Nanobody design against a DUF6869 domain-containing protein

A tryptophan closes the target chain, placing a broad aromatic ring two residues beyond an acidic glutamate. The target is a DUF6869 domain-containing protein from Gammaproteobacteria, possibly just one domain of it, and the binder is a 112-residue nanobody.

Target sequence: MENNSYKIKTDELSKEWIEAYTNEESNDVDLHWAIEYVIELAYKSNYDELWKFIKHTYQQDILQKIISILAAGPMEDLLLKAGEQYIDDIKELARKYPKFNYLLGGVWQNYISADVWMRVLKARNEAW

Starting nanobody: EVQLVESGGGLVQAGGSLRLSCVASGITVSNRNMAWYRQPPGNERDWVATIRRYGTAYADSVKGRFTVSRDNAKNTLYLQMNSLEPEDTATYYCWDYRKNIWGQGTLVTVSS

Modelled complex:
């Protein structure tokens, strides 16, 4: 059964996801629905929606903390699970847009394939 | 309203030095992610250096020759460029990560 939140517009999801991490009170035992939704995009192979979410969210006026989470979570998930499919688009965005290039600086290899990882390293200006 | 204004460019002989300035208004440069880029004539913009709250990073082509820094009291970002080479000829821009804005640029010409 598909989740009703599957119909959420990308800009609305992005705003709620950012707000969830901005208003972090660690006394909640449950994840915020937007965080769970984005995690499920990777698990359910909804890579096109995950990619749209990443592309919208990195552009927002967000703090270092938030872009770090975007890099280490959704961006790494996309690269791990679908990296070969998206790496050419990722390379092009990193050349054209400094803010996207900066996002890649927070990505770690972890279990990303050696081939995709080498392409990430070539595309980005710096690690941070 | 946020503005970045670069200055300090000019004509310099190879081996010389220049210091570029980027004066910010509408934001405080303190602790911000900011960067210098350059655009050589007829080419794409290339990354030069980044300054973050807790570090700096440099393109391989400028390591050891260029230094990025900031003066919080003057709300200004600097790029000290030493041992300049003709290949450093470009328009230099400062960039703010958070606001995703550029300055107008300042031209550096390095002659042999």
């Amino acid at each position: 059964m598909e989740n009703n939140s599957y119909k959420i517009k990308t800009d609305e999801l992005s705003k709620e996801w950012i707000e969830a991490y901005t208003n972090e009170e660690s006394n909640d035992v449950d994840l915020h629905w937007a965080i769970e939704y984005v995690i499920e995009l990777a698990y359910k192979s909804n890579y096109d929606e995950l990619w749209k979410f990443i592309k919208h969210t990195y552009q927002q006026d967000i703090l270092q903390k938030i872009i770090s989470i975007l890099a280490a979570g959704p961006m790494e998930d996309l690269l791990l699970k679908a990296g070969e499919q998206y790496i050419d688009d990722i390379k092009e965005l990193a050349r054209k847009y400094p803010k996207f290039n900066y996002l890649l600086g927070g990505v770690w290899q972890n279990y990303i394939s050696a081939d995709v990882w080498m392409r990430v390293l070539k595309a980005r200006n710096e690690a941070w | 309203e946020v503005q970045l204004v670069e200055s300090g460019g000019g004509l310099v002989q190879a081996g010389g030095s220049l210091r570029l300035s980027c004066v910010a208004s509408g934001i405080t440069v303190s602790n911000r992610n900011m960067a210098w880029y350059r655009q050589p004539p007829g080419n794409e913009r290339d990354w030069v250096a980044t300054i973050r709250r807790y570090g700096t990073a440099y393109a391989d082509s400028v390591k050891g020759r260029f230094t990025v820094s900031r003066d919080n009291a003057k709300n200004t970002l600097y790029l000290q460029m030493n041992s300049l080479e003709p290949e450093d000829t470009a328009t230099y821009y400062c960039w703010d990560y958070r606001k995703n804005i550029w300055g107008q640029g300042t031209l550096v010409t390095v002659s042999s």

Every structure and outcome here reflects a computed view of the interface, and none comes from the bench. Numbering is sequential along each chain and follows no antibody scheme. Each design mutates the incumbent, the best nanobody so far, which is initially the starting sequence.

The first design combines A57L in CDR2 with Y97K and R98I in CDR3. The starting nanobody has no reliable placement on the target, so the old residues have no assignable contacts. The trio seems to diminish predicted affinity. The mutant cannot be placed reliably either, leaving the loss unexplained.

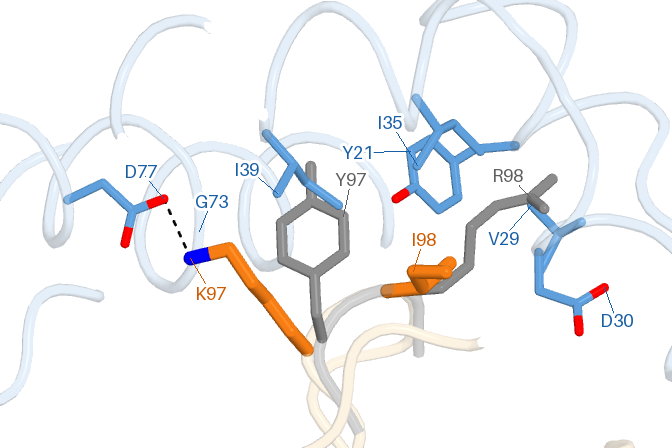
R98I and Y97K near target Y21, V29, D30, I35, I39, G73 and D77, with the old binder overlaid on the new pose, old side chains gray, new ones orange and target residues blue. Dashes in these pictures mark polar contacts in a single prediction; some don't hold up in repeat predictions, and the text doesn't count them.

N100Q lengthens a CDR3 amide that has no known partner. In this binder, the mutation reduces predicted binding. The pose stays uncertain and offers no reason why.

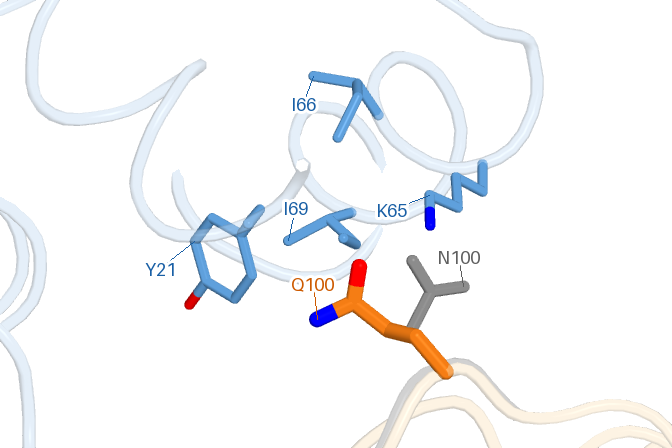
N100Q near target Y21, K65, I66 and I69, with the old binder overlaid on the new pose.

N33K, T50S and N100G alter one position in each CDR, again with no established contacts. Together they make modelled binding weaker. No dependable pose emerges, and the starting nanobody remains the incumbent.

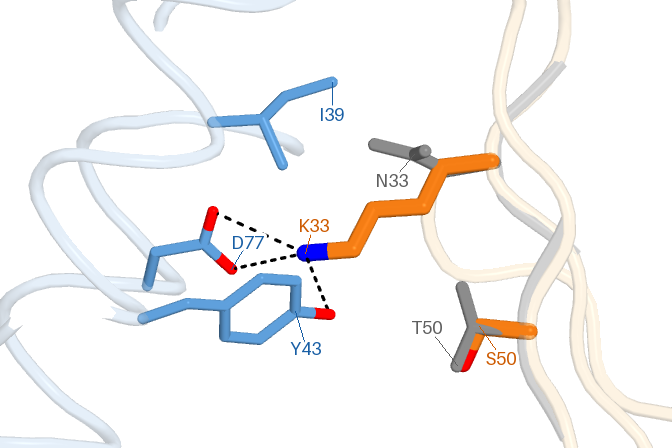
N33K and T50S near target I39, Y43 and D77, with the old binder overlaid on the new pose.

N33I in CDR1, Y54R in CDR2 and Y97F in CDR3 likewise replace residues without known partners. With these mutations, predicted binding improves greatly, and the design becomes the incumbent. A definite pose appears: binder I33 rests against target Q64 and Y102, while F97 meets target I67, K99 and Y102 and makes a backbone hydrogen bond to that lysine. Binder R54 finds no steady partner. Shedding polar groups at 33 and 97 plausibly suits the nonpolar surface around the target tyrosine, though no mutation is tested alone.

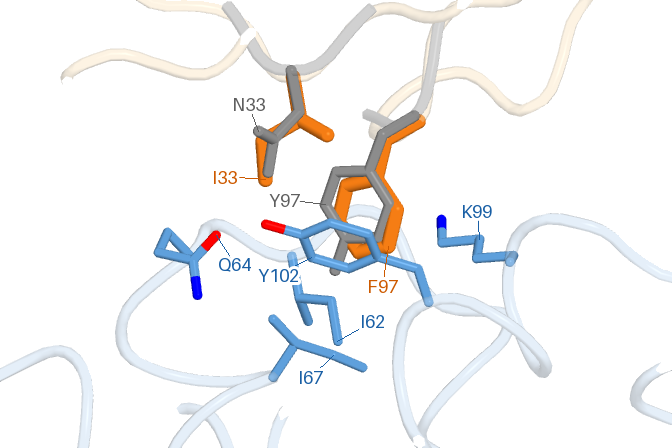
Y97F and N33I with target I62, Q64, I67, K99 and Y102.

F97Y returns a hydroxyl to that packed ring, and K99R replaces the binder's own K99, which forms a salt bridge with target D61. The result is predicted to be a much worse binder. The defined pose disappears. A hydroxyl may be hard to bury beside target I67 and Y102, but the arginine could share the blame.

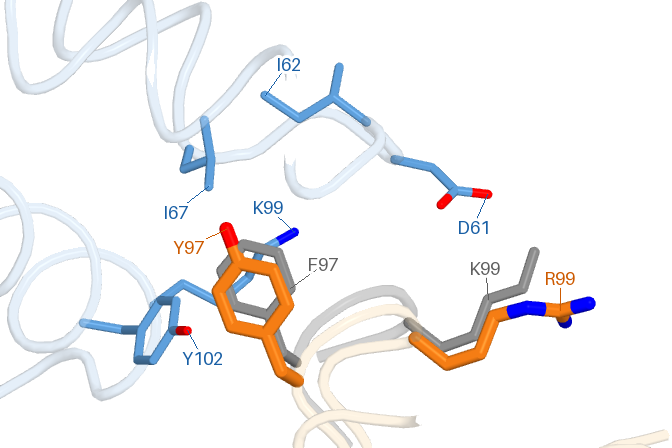
F97Y and K99R with target D61, I62, I67, K99 and Y102.

The next design carries R52I, A57N and F97T. Binder R52 lies against target Y102 and W128 and pairs with E126, A57 touches that same glutamate, and F97 sits among target I67, K99 and Y102. The model says these mutations greatly weaken the interface. The nanobody can no longer be placed with confidence, perhaps because aromatic packing and a salt bridge go at once.

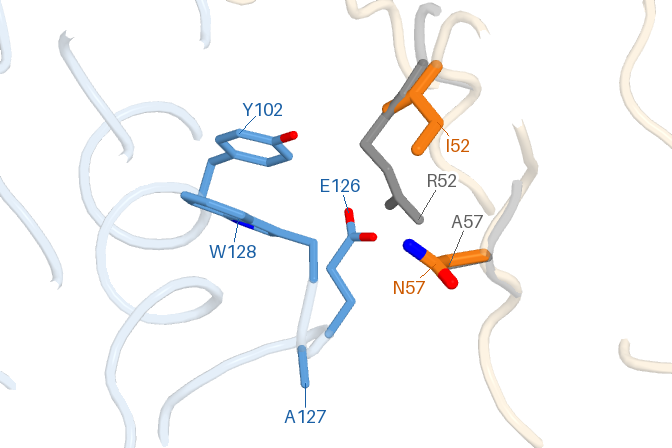
R52I and A57N, overlaid on the incumbent's pose, with target Y102, E126, A127 and W128.

I33K puts a charge where isoleucine meets target Q64 and Y102, and R98S shortens an arginine that touches target L63 and forms a salt bridge with D61. The pair seems to diminish predicted affinity sharply. The pose becomes uncertain. Burying a lysine could be costly, although its effect cannot be separated from that of losing the arginine.

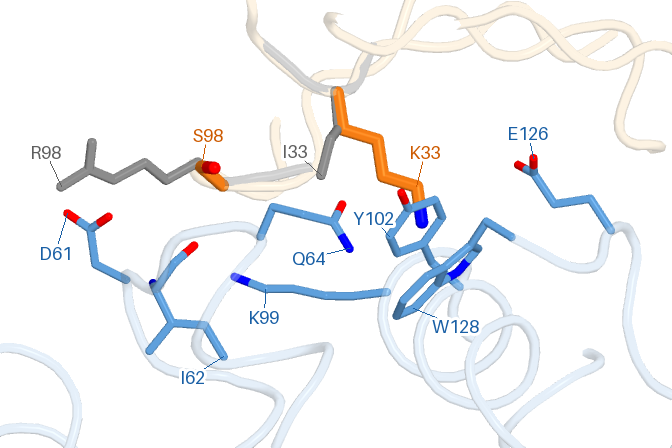
R98S and I33K, overlaid on the incumbent's pose, with target D61, I62, Q64, K99, Y102, E126 and W128.

R52D reverses the charge of the residue touching target Y102, E126 and W128, while A57S adds a hydroxyl beside target E126. In this binder, the pair boosts predicted binding and is carried forward. Binder D52 hydrogen-bonds to target Y102, and S57 to target E126. Binder R54 now takes over the salt bridge to E126 and the packing against W128. That handover and the new hydrogen bonds may outweigh the repulsion between D52 and the nearby target glutamate.

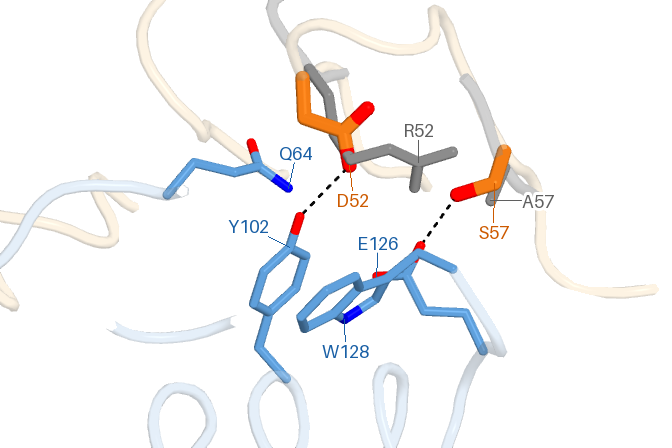
R52D and A57S with target Q64, Y102, E126 and W128.

R53E reverses another CDR2 charge, at an arginine that only grazes target Q64. It makes computed binding stronger and joins the incumbent. Binder E53 settles against Q64 and forms a backbone hydrogen bond with it. Since glutamine is neutral, the gain may owe more to a closer fit of the loop than to charge.

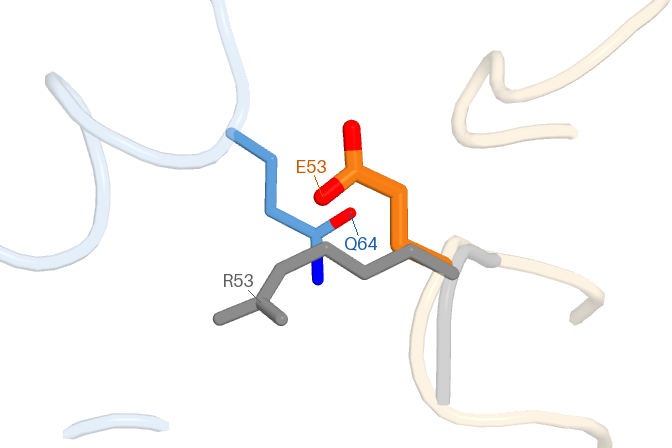
R53E with target Q64.

I33L, R54Q and F97N come together. Binder I33 touches target Q64 and Y102, R54 leans on target W128, and F97 now contacts target I62 as well as I67, K99 and Y102. With these mutations, predicted binding weakens severely. Binder L33 keeps the same partners, but Q54 has no steady contact and E53 stops packing against Q64. N97 hydrogen-bonds to target K99 without replacing the ring's packing, a likely but unisolated cause of the loss.

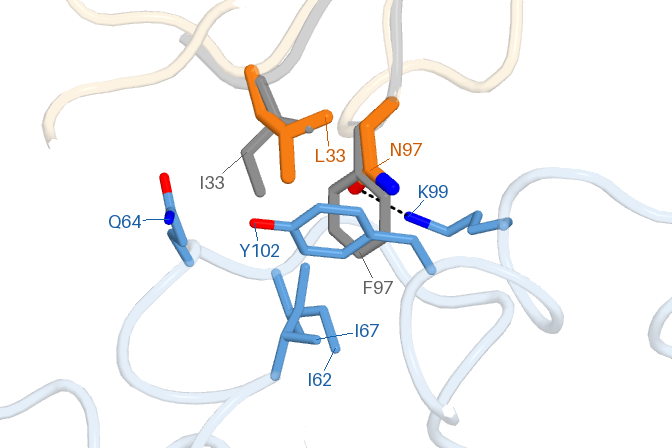
F97N and I33L with target I62, Q64, I67, K99 and Y102.

R98W alone replaces the arginine that pairs with target D61 and lies along I62 and L63. This design is expected to be a far worse binder. The tryptophan touches all three residues and keeps the backbone hydrogen bond to target K99, but the salt bridge is gone. Either the lost charge or a bulky ring pressed against an aspartate could be responsible.

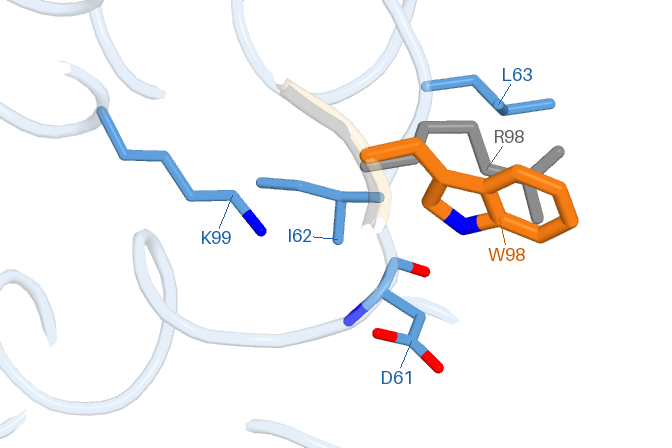
R98W with target D61, I62, L63 and K99.

I33N restores the starting asparagine where isoleucine meets target Q64 and Y102, and E53Q neutralizes the glutamate resting on Q64. The model says the pair weakens the interface by a wide margin. Binder N33 hydrogen-bonds to both target residues, while Q53 only brushes Q64. Hydrogen bonds may be a poor substitute for nonpolar packing at 33, though the loosened contact at 53 could also matter.

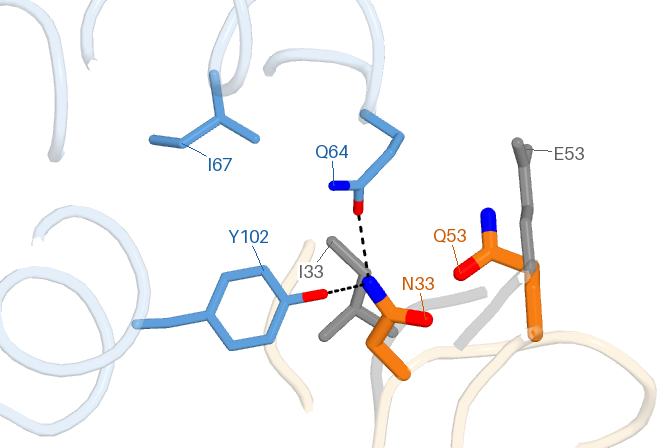
I33N and E53Q with target Q64, I67 and Y102.

D52R reverts an aspartate that touches target Q64, hydrogen-bonds to Y102 and sits near E126. It seems to leave predicted affinity intact, and the incumbent keeps D52. Binder R52 regains its salt bridge to target E126 and its packing with Y102 and W128, while binder E53 and R54 lose their packing. These changes may cancel, which also suggests that aspartate alone does not explain the earlier gain from R52D and A57S.

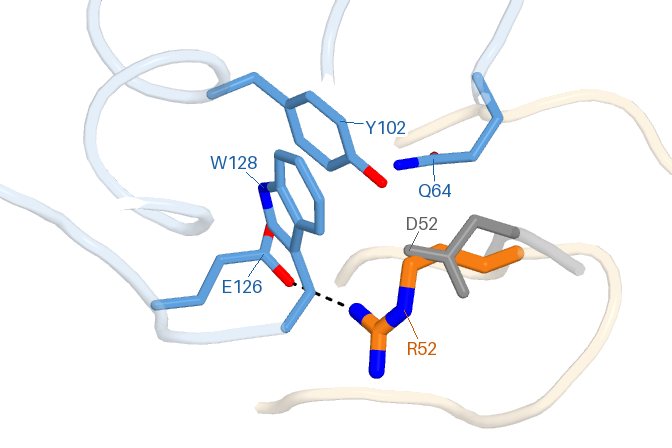
D52R with target Q64, Y102, E126 and W128.

T50S, R54Q and R98G trim residues that respectively hydrogen-bond to target E126, lean on W128 and pair with D61. In this binder, they do not appreciably alter predicted binding and are not kept. Binder S50 retains its hydrogen bond, Q54 skims target Q64, and G98 keeps only the backbone bond to target K99. The salt bridge from 98 thus looks dispensable here, making bulk the likelier problem with R98W.

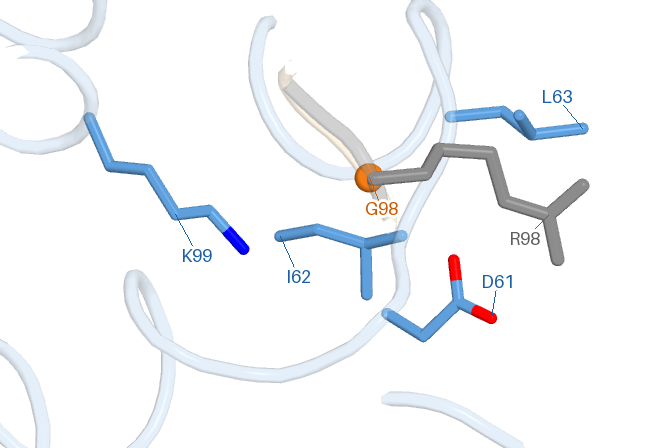
R98G with target D61, I62, L63 and K99.

D52G, R54H and R98Y replace the binder's hydrogen-bond partner for target Y102, its contact with W128 and an arginine paired with D61. They make modelled binding weaker. Binder G52 has no steady contact, H54 still meets target W128, and Y98 lies over target D61, I62 and L63. A ring at 98 may again fit poorly, or glycine may loosen CDR2.

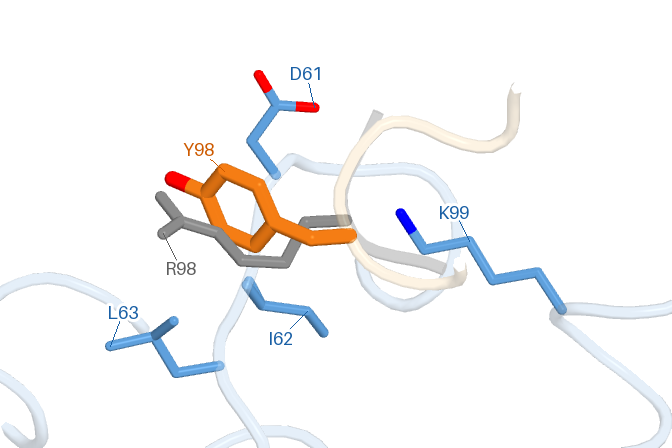
R98Y with target D61, I62, L63 and K99.

E53L and R54N change the residues resting on target Q64 and W128. With both, predicted binding holds roughly steady, and the incumbent stays. Binder L53 preserves the packing and backbone hydrogen bond with Q64, while N54 leaves W128 and only grazes Q64. Position 53 apparently needs no negative charge, and the tryptophan contact looks optional.

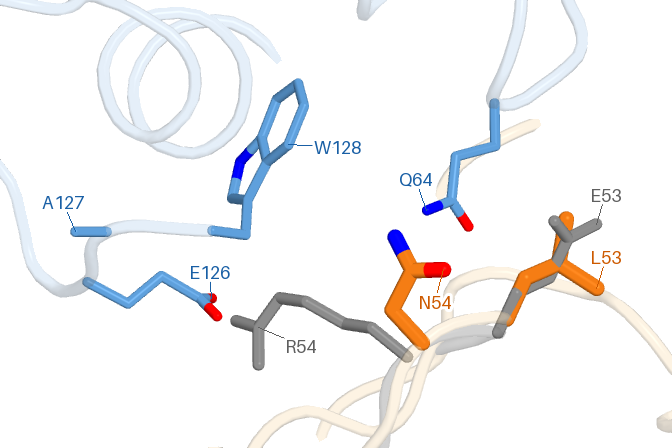
R54N and E53L with target Q64, E126, A127 and W128.

E53T, R98T and N100W alter the glutamate against target Q64, the arginine along target D61, I62 and L63, and an asparagine touching target K99. The prediction is a much worse binder. No reliable pose remains to show why, although two branched threonines and a large tryptophan could disturb the loops.

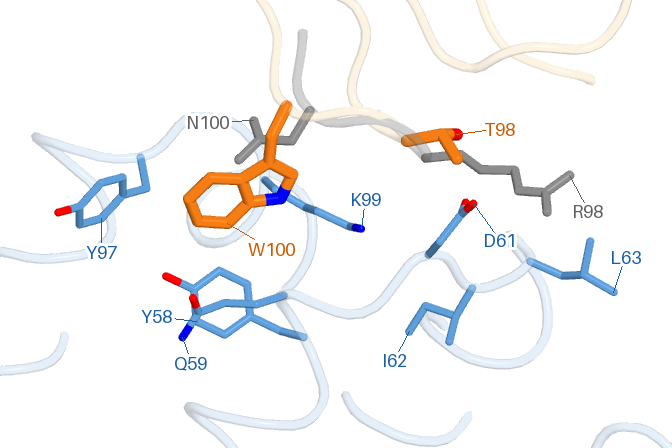
R98T and N100W with target Y58, Q59, D61, I62, L63, Y97 and K99.

The best design overall is the incumbent established by R53E, carrying N33I, R52D, R53E, Y54R, A57S and Y97F. It has a confidently modelled interface and is predicted to bind far better than the start.

Final nanobody: EVQLVESGGGLVQAGGSLRLSCVASGITVSNRIMAWYRQPPGNERDWVATIDERGTSYADSVKGRFTVSRDNAKNTLYLQMNSLEPEDTATYYCWDFRKNIWGQGTLVTVSS

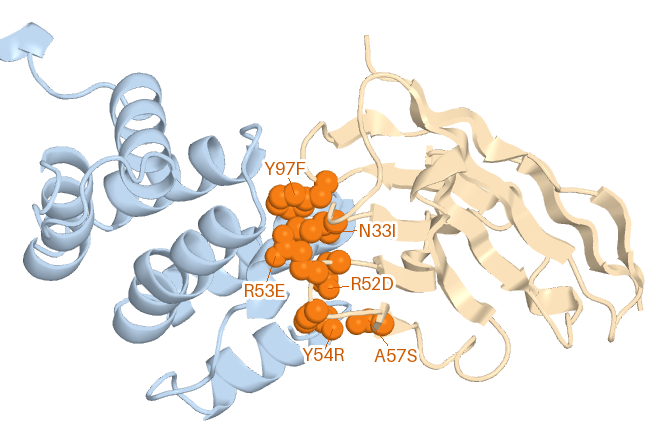
The final complex, with the target pale blue, the binder pale orange and side chains that differ from the start as orange spheres.

The predictions favor a nonpolar center, with binder I33 against target Q64 and Y102, and binder F97 among target I62, I67, K99 and Y102. Every design that makes either position more polar fares much worse, though always alongside other mutations. In CDR2, they favor small hydroxyl side chains at 50 and 57 to hydrogen-bond with target E126, and glutamate or leucine at 53 to fit against target Q64. Position 52 accepts aspartate or arginine, both reaching target Y102, and 54 appears tolerant.

At the edge, binder R98 and K99 pair with target D61. Glycine can be tolerated at 98, but the predictions argue against large aromatic rings there, and against trading the central packing for hydrogen bonds. Binder Y37, W95 and W102 surround target P98, binder W47 meets target N125 and E126, and binder E44 pairs with target R95, although no mutation tests what these supporting contacts contribute.